# Designing a minibinder against DNA gyrase subunit A

The target is DNA gyrase subunit A from Nocardioides sp. 616, possibly a single domain of it.

Target sequence: MRDRDSEISASAQLQLARDELLVVEAVEAAASNAHGVLDVLLTSSDAESAVEALQEQFGLTQIQAHVVMDMQFRRVTQIERRKFRERCEALIERIRDIEAQTHRS

Starting design: SQEEIDEAILAELIAEYEELAEEFKELDQQAKENPEKAYELMPQLNEILAKLKKIVAKIDQLVENDPVMANHSHVMLLMAKINHLRMKIEKAHQ

Predicted structure:
Amino acid sequence: MRDRDSEISASAQLQLARDELLVVEAVEAAASNAHGVLDVLLTSSDAESAVEALQEQFGLTQIQAHVVMDMQFRRVTQIERRKFRERCEALIERIRDIEAQTHRS
Amino acid sequence: SQEEIDEAILAELIAEYEELAEEFKELDQQAKENPEKAYELMPQLNEILAKLKKIVAKIDQLVENDPVMANHSHVMLLMAKINHLRMKIEKAHQ
């Protein structure tokens, strides 16, 4: 795994990590506020209005709102929430490390 | 390995999506430049919708063949991007 990462440019590695963080942050935020997310969905007339309301109430991007719309209910269990929170923290640290390497200082 | 096969399939599906997203951008630009004739683009938009549906079916097959992929962040991202694009195209019909 790590040897394959060394074959990919730093900017490509950074983009992959940021894309993953986008997804994982959305899932963690939604799972941590599951009652609020469900309330938005139950009171929305359709998928478009639900996406808009998720963006407004949870500060999500449009893509992140679609991630939340598509996420499996199992993500709201305590173990799954912890896994996603830990993954967020790991991705933030990885991004920081990659950025530090590219600065070389 | 199964991981290498899954990643190759996913990379191909991402590339298919990216071609359709670029095609949509071109059609969307044409519609903005000539709003009175935007209705003429509907067949091409419908074709994009049909192709997006096929990509979703391939993603479903990938996950059915290897359930670990349901948790793969880039699979979730691709699905979200597809659903976002489908919603934009469906809104253009309205």

Every structure here is modelled, and every gain, loss or tie is a computed estimate, not a measurement.

## Helix 4 where it meets V23

Per the model, L77->A probably impairs recognition of the target, and by a wide margin, so the starting design remains the current lead. L77 sits in the binder's helix 4 and packs against the target's D19 and V23. The model cannot place A77 with any confidence, which leaves no new contact to read. Size is a likely reason: alanine offers far less nonpolar surface than leucine.

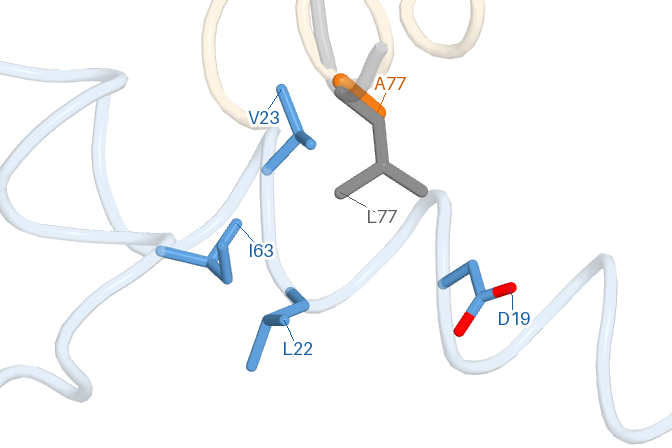
L77->A, with the old side chain in gray, the new one in orange, and the target's D19, L22, V23 and I63 in blue. Dashes in these pictures mark polar contacts in a single prediction; the description keeps to bonds found in a majority of the models.

M76->F + L77->V — predicted call: much worse. The current lead is unchanged. M76 is the neighbor of L77 in helix 4 and lies against the target's V23, while L77 covers D19 and V23. Neither new side chain is placed reliably. Phenylalanine is bulkier and stiffer than methionine, and valine is smaller than leucine, so the pair may fit this surface poorly, but the design cannot say which substitution costs more.

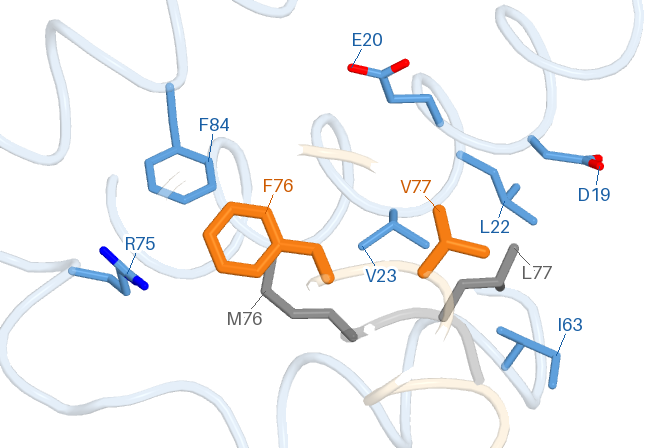
M76->F and L77->V, with the target's D19, E20, L22, V23, I63, R75 and F84.

## Along helix 4, from H74 to K91

Carrying M79->T + M87->W, the binder is predicted to form an interaction with the target that is far weaker than that of the current lead, which stays in place. Both residues are in helix 4. M79 only grazes the target's D70, and T79 does the same. M87 packs on A47, E48 and H66; W87 keeps E48 and H66 but loses A47. Tryptophan's rigid bulk may suit the site less than flexible methionine, though so small a change in contacts does not explain so large a drop.

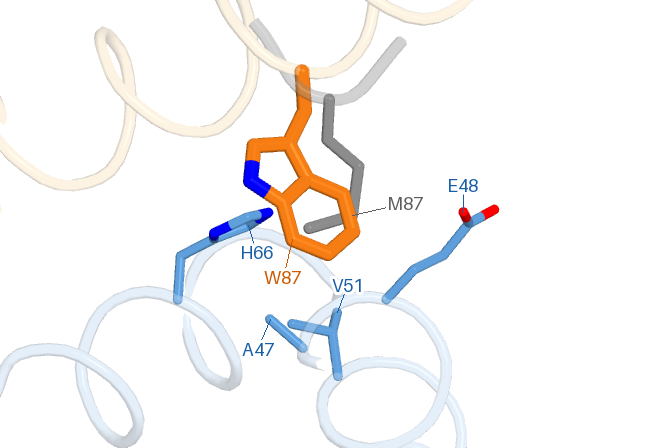
M87->W, with the target's A47, E48, V51 and H66.

What A80->P + N83->R produces, where the target is concerned, is much weaker predicted binding, and the lead does not change. In helix 4, A80 packs on the target's H66 and V67, and N83 hydrogen-bonds to D70. Both replacements lack a dependable modelled position. Proline tends to disrupt a helix, which is a plausible cause. Arginine's charge is opposite to that of D70, so charge alone gives no reason for the loss.

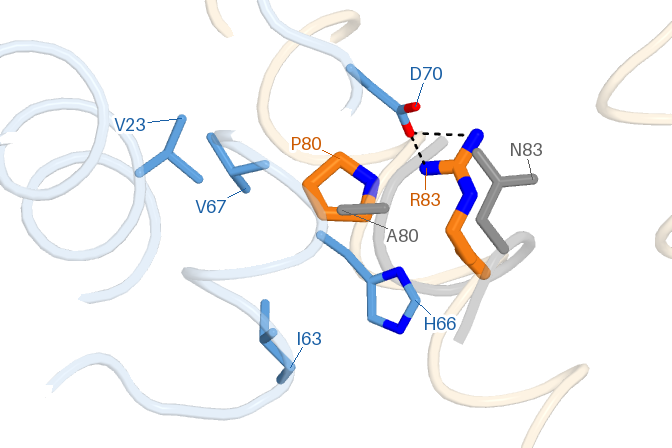
A80->P and N83->R, with the target's V23, I63, H66, V67 and D70.

Per the model, H74->V + M87->L probably impairs recognition of the target, again severely, and is not carried forward. H74, near the start of helix 4, packs on the target's L16, and V74 keeps no lasting contact. Further along, L87 holds on to H66 but gives up A47 and E48. Leucine is shorter than methionine, which may explain the reduced reach, but the two losses cannot be weighed separately.

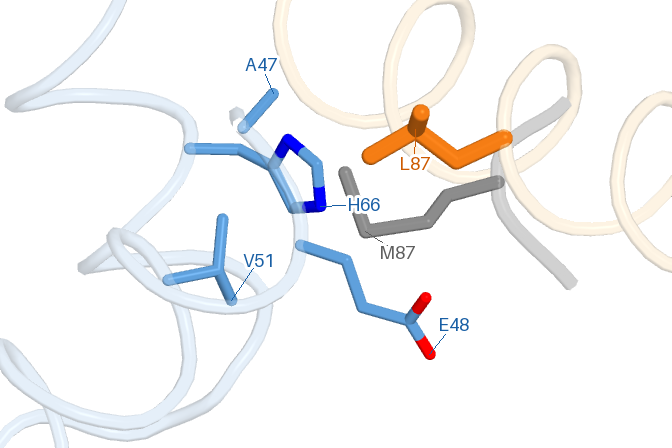
M87->L, with the target's A47, E48, V51 and H66.

H84->T + M87->Y — predicted call: worse, by a clear but not extreme amount. The lead stands. H84, also in helix 4, packs on the target's Q62, I63 and H66; the smaller T84 no longer reaches H66. Y87 gives up A47 and H66, keeps E48, and gains Q62 and a hydrogen bond to E52. Nearby, A80 now touches I63 and N83 touches H66. The new polar contact apparently does not make up for the combined changes.

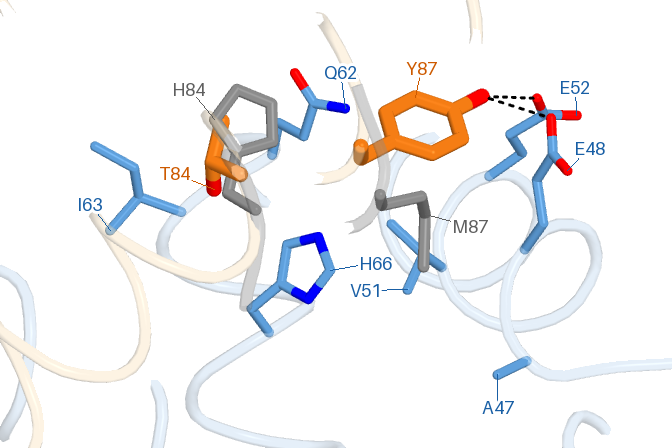
H84->T and M87->Y, with the target's A47, E48, V51, E52, Q62, I63 and H66.

Carrying A80->V, the binder is predicted to form an interaction with the target that is far weaker than that of the current lead, so alanine stays. This time position 80 changes alone. A80 packs on the target's H66 and V67, whereas V80 has no trustworthy modelled placement. The likely reason is bulk: valine is larger than alanine, and there may be little room for it here.

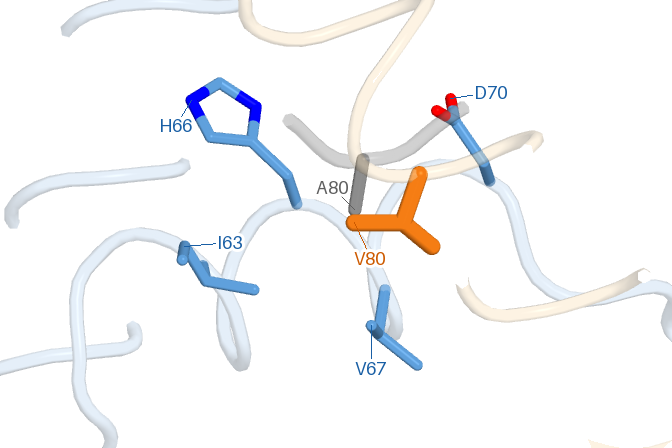
A80->V, with the target's I63, H66, V67 and D70.

What M76->F + M79->S produces, where the target is concerned, is much weaker predicted binding, and the lead is kept. M76 packs on the target's V23, and M79 scarcely meets D70. Neither F76 nor S79 is confidently positioned. Since M79 contributes so little contact, the change at 76 is the more likely source of trouble, perhaps because the stiff aromatic ring fits poorly, but the pair does not prove it.

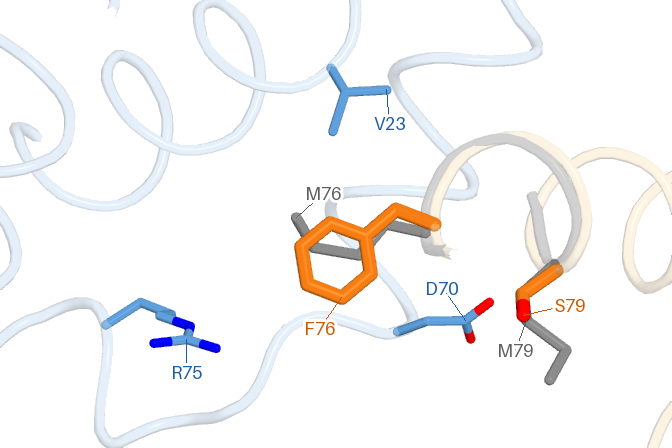
M76->F and M79->S, with the target's V23, D70 and R75.

Per the model, K81->D + K91->L probably impairs recognition of the target by a large margin, leaving the lead as it was. K91, toward the end of helix 4, packs on the target's E48 and forms a salt bridge with it. K81 has only a marginal contact with I63. Neither replacement is placed with confidence. Leucine carries no charge, so it cannot keep the salt bridge, a plausible part of the loss.

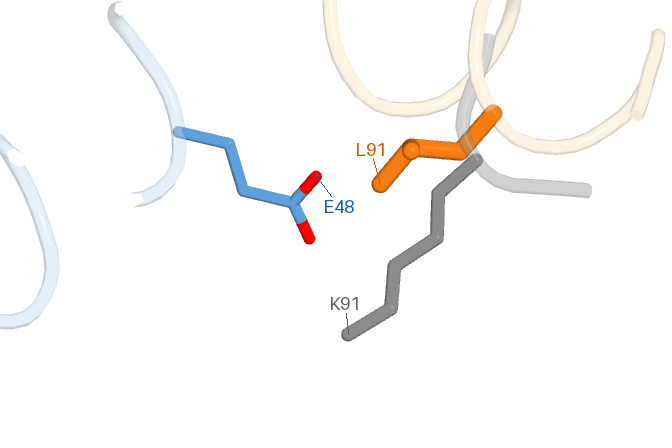
K91->L, with the target's E48.

## Position 84, with neighbors in helices 1 and 3

E22->A + H84->N — predicted call: better. This design becomes the current lead, and both substitutions are carried forward. E22 is in helix 1 and has no steady contact with the target before or after the change. N84 keeps the packing of H84 on the target's Q62, I63 and H66, and adds hydrogen bonds to Q62 and H66. Those bonds may contribute, since asparagine's amide suits polar neighbors, but the effect of E22->A is not isolated.

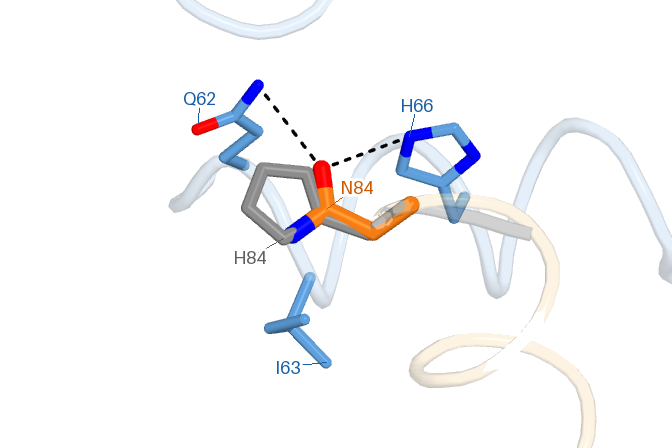
H84->N, with the target's Q62, I63 and H66.

Carrying A70->G + M87->Y, the binder is predicted to form an interaction with the target that is far weaker than that of the current lead, so neither change is kept. A70, in helix 3, only brushes the target's R75, and G70 loses even that. Y87 again trades A47 and H66 for Q62 and a hydrogen bond to E52, while keeping E48. N83 gains H66, but S73 loses V23 and N84 loses its hydrogen bond to H66. Glycine also tends to loosen a helix, which may add to the damage.

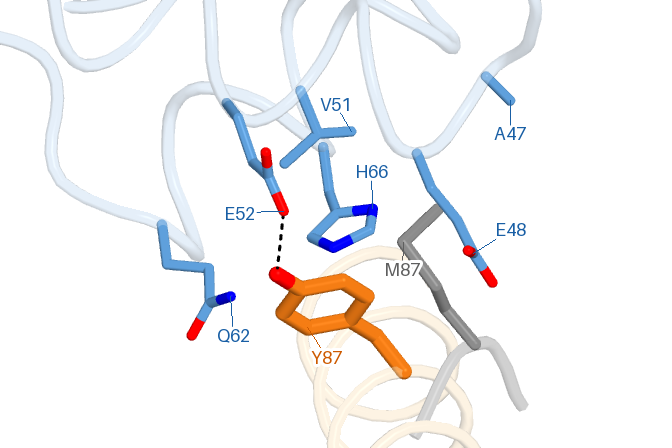
M87->Y, with the target's A47, E48, V51, E52, Q62 and H66.

## The end of helix 3, facing R75

What N71->D produces, where the target is concerned, is tighter predicted binding, and D71 joins the current lead. N71 sits at the end of helix 3 and hydrogen-bonds to the target's R75. D71 forms a salt bridge with R75 instead, and its backbone hydrogen-bonds to R87. Around it, the backbone of A70 bonds to R75, S73 bonds to R87, and M76 reaches F84. As the only substitution, it can take the credit; a negative charge beside arginines is the likely reason.

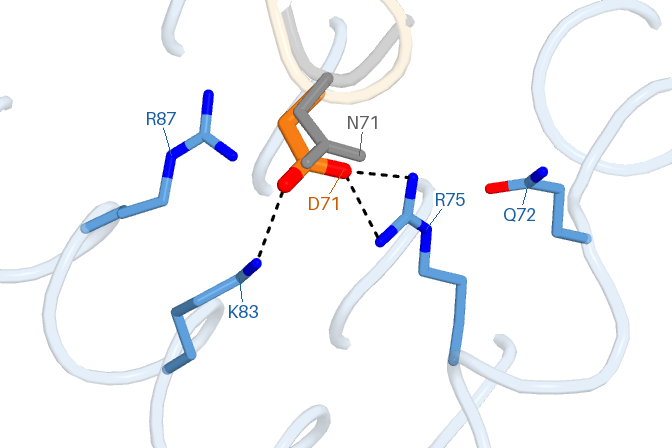
N71->D, with the target's Q72, R75, K83 and R87.

Per the model, D71->N + N84->D probably impairs recognition of the target, and the lead keeps D71 and N84. Returning position 71 to asparagine leaves a hydrogen bond to the target's R75 but removes the salt bridge and the backbone bond to R87. The bonds from A70 to R75 and S73 to R87 go too. D84 retains every contact N84 had. The loss therefore fits the missing charge at 71, though a cost from D84 cannot be excluded.

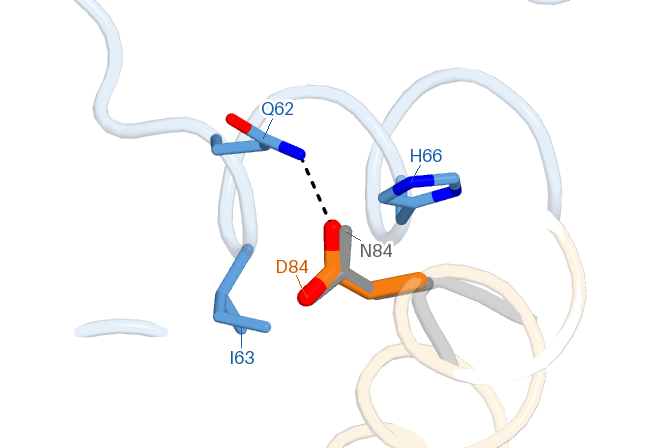
N84->D, with the target's Q62, I63 and H66.

D71->K + M87->L — predicted call: worse. The lead is unchanged. K71 packs on the target's R75 but puts like charge close to it, a probable source of repulsion. The surrounding bonds from A70 to R75 and S73 to R87 disappear, as does the contact between M76 and F84. L87 keeps only H66, losing A47 and E48. Both positions give up contacts, so the loss cannot be divided between them.

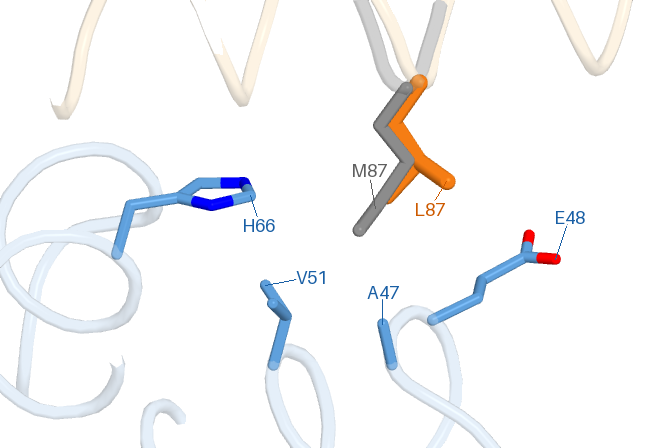
M87->L, with the target's A47, E48, V51 and H66.

## Away from the contact surface, then position 84

Carrying A57->P + H72->N, the binder is predicted to form an interaction with the target that is stronger than that of the current lead, and both substitutions are carried forward. Position 57 is in helix 2 and position 72 in the loop between helices 3 and 4. Neither holds a steady target contact before or after. The one gain is nearby, where H74 now hydrogen-bonds to the target's E20. That may help, but the contacts do not really explain the result or show which substitution matters.

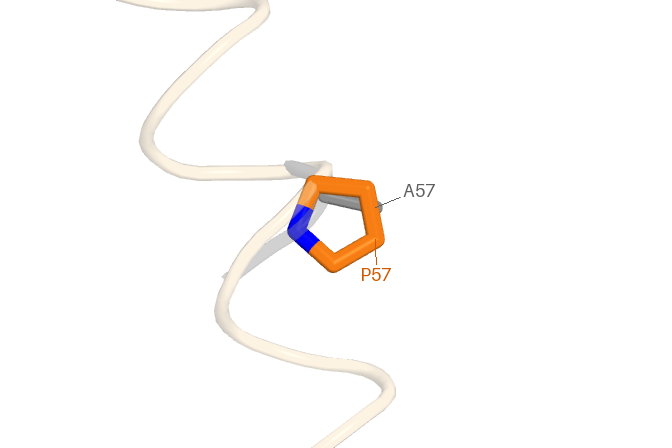
A57->P, where no target residue is close enough to be drawn.

What N84->M produces, where the target is concerned, is essentially unaltered predicted binding, so the lead keeps N84. M84 still packs on the target's Q62, I63 and H66 but loses the hydrogen bonds to Q62 and H66. Meanwhile L77, A80 and K81 all gain contact with I63. The added nonpolar contact may offset the lost polar ones, which suggests that those hydrogen bonds are not indispensable.

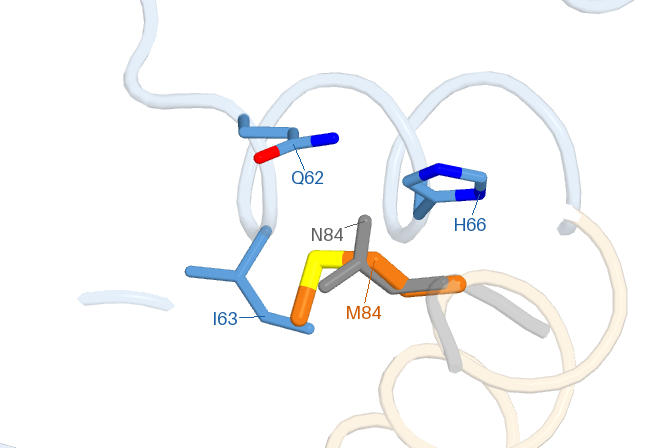
N84->M, with the target's Q62, I63 and H66.

The overall best design carries E22->A, H84->N, N71->D, A57->P and H72->N, and is predicted to bind far better than the starting design.

Final design: SQEEIDEAILAELIAEYEELAAEFKELDQQAKENPEKAYELMPQLNEILAKLKKIVPKIDQLVENDPVMADNSHVMLLMAKINNLRMKIEKAHQ

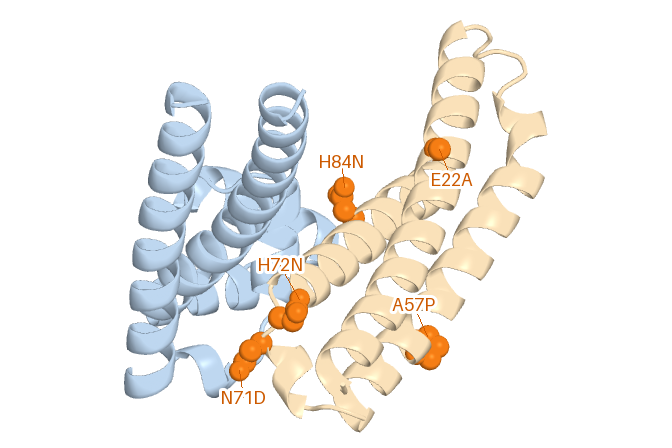
The whole final complex, with the target in pale blue, the binder in pale orange, and the side chains that differ from the start as orange spheres.

## What this target wants from a binder

The predictions favor a helix 4 that lays fitted nonpolar side chains along the target, with charged residues toward its edges. At 77, leucine is favored against D19 and V23; alanine alone is costly. At 76, methionine meets V23 and F84, and both designs with phenylalanine fare badly, though always alongside another change. Position 80 calls for something small: alanine fits against H66 and V67, while valine alone does not.

Methionine is also favored at 87, where it covers A47, E48, V51 and H66. Tryptophan, leucine and tyrosine all appear in weaker designs, but never alone, so that preference is provisional. Position 84 is more forgiving: asparagine and methionine come out level beside Q62, I63 and H66.

Charge matters most clearly at 71. Aspartate pairs with R75 and K83, despite having E80 nearby, and outperforms asparagine in a direct comparison. Lysine there puts like charge beside R75 and is best avoided. At 91, lysine suits E48, and an uncharged replacement gives up that pairing, although its cost was not isolated. N83 beside D70 and H74 beside L16 and E20 also look worth keeping, with the same caution.

Finally, the gain seen with A57->P + H72->N is a reminder that residues away from the interface can matter in the predictions, even when the contacts do not show why.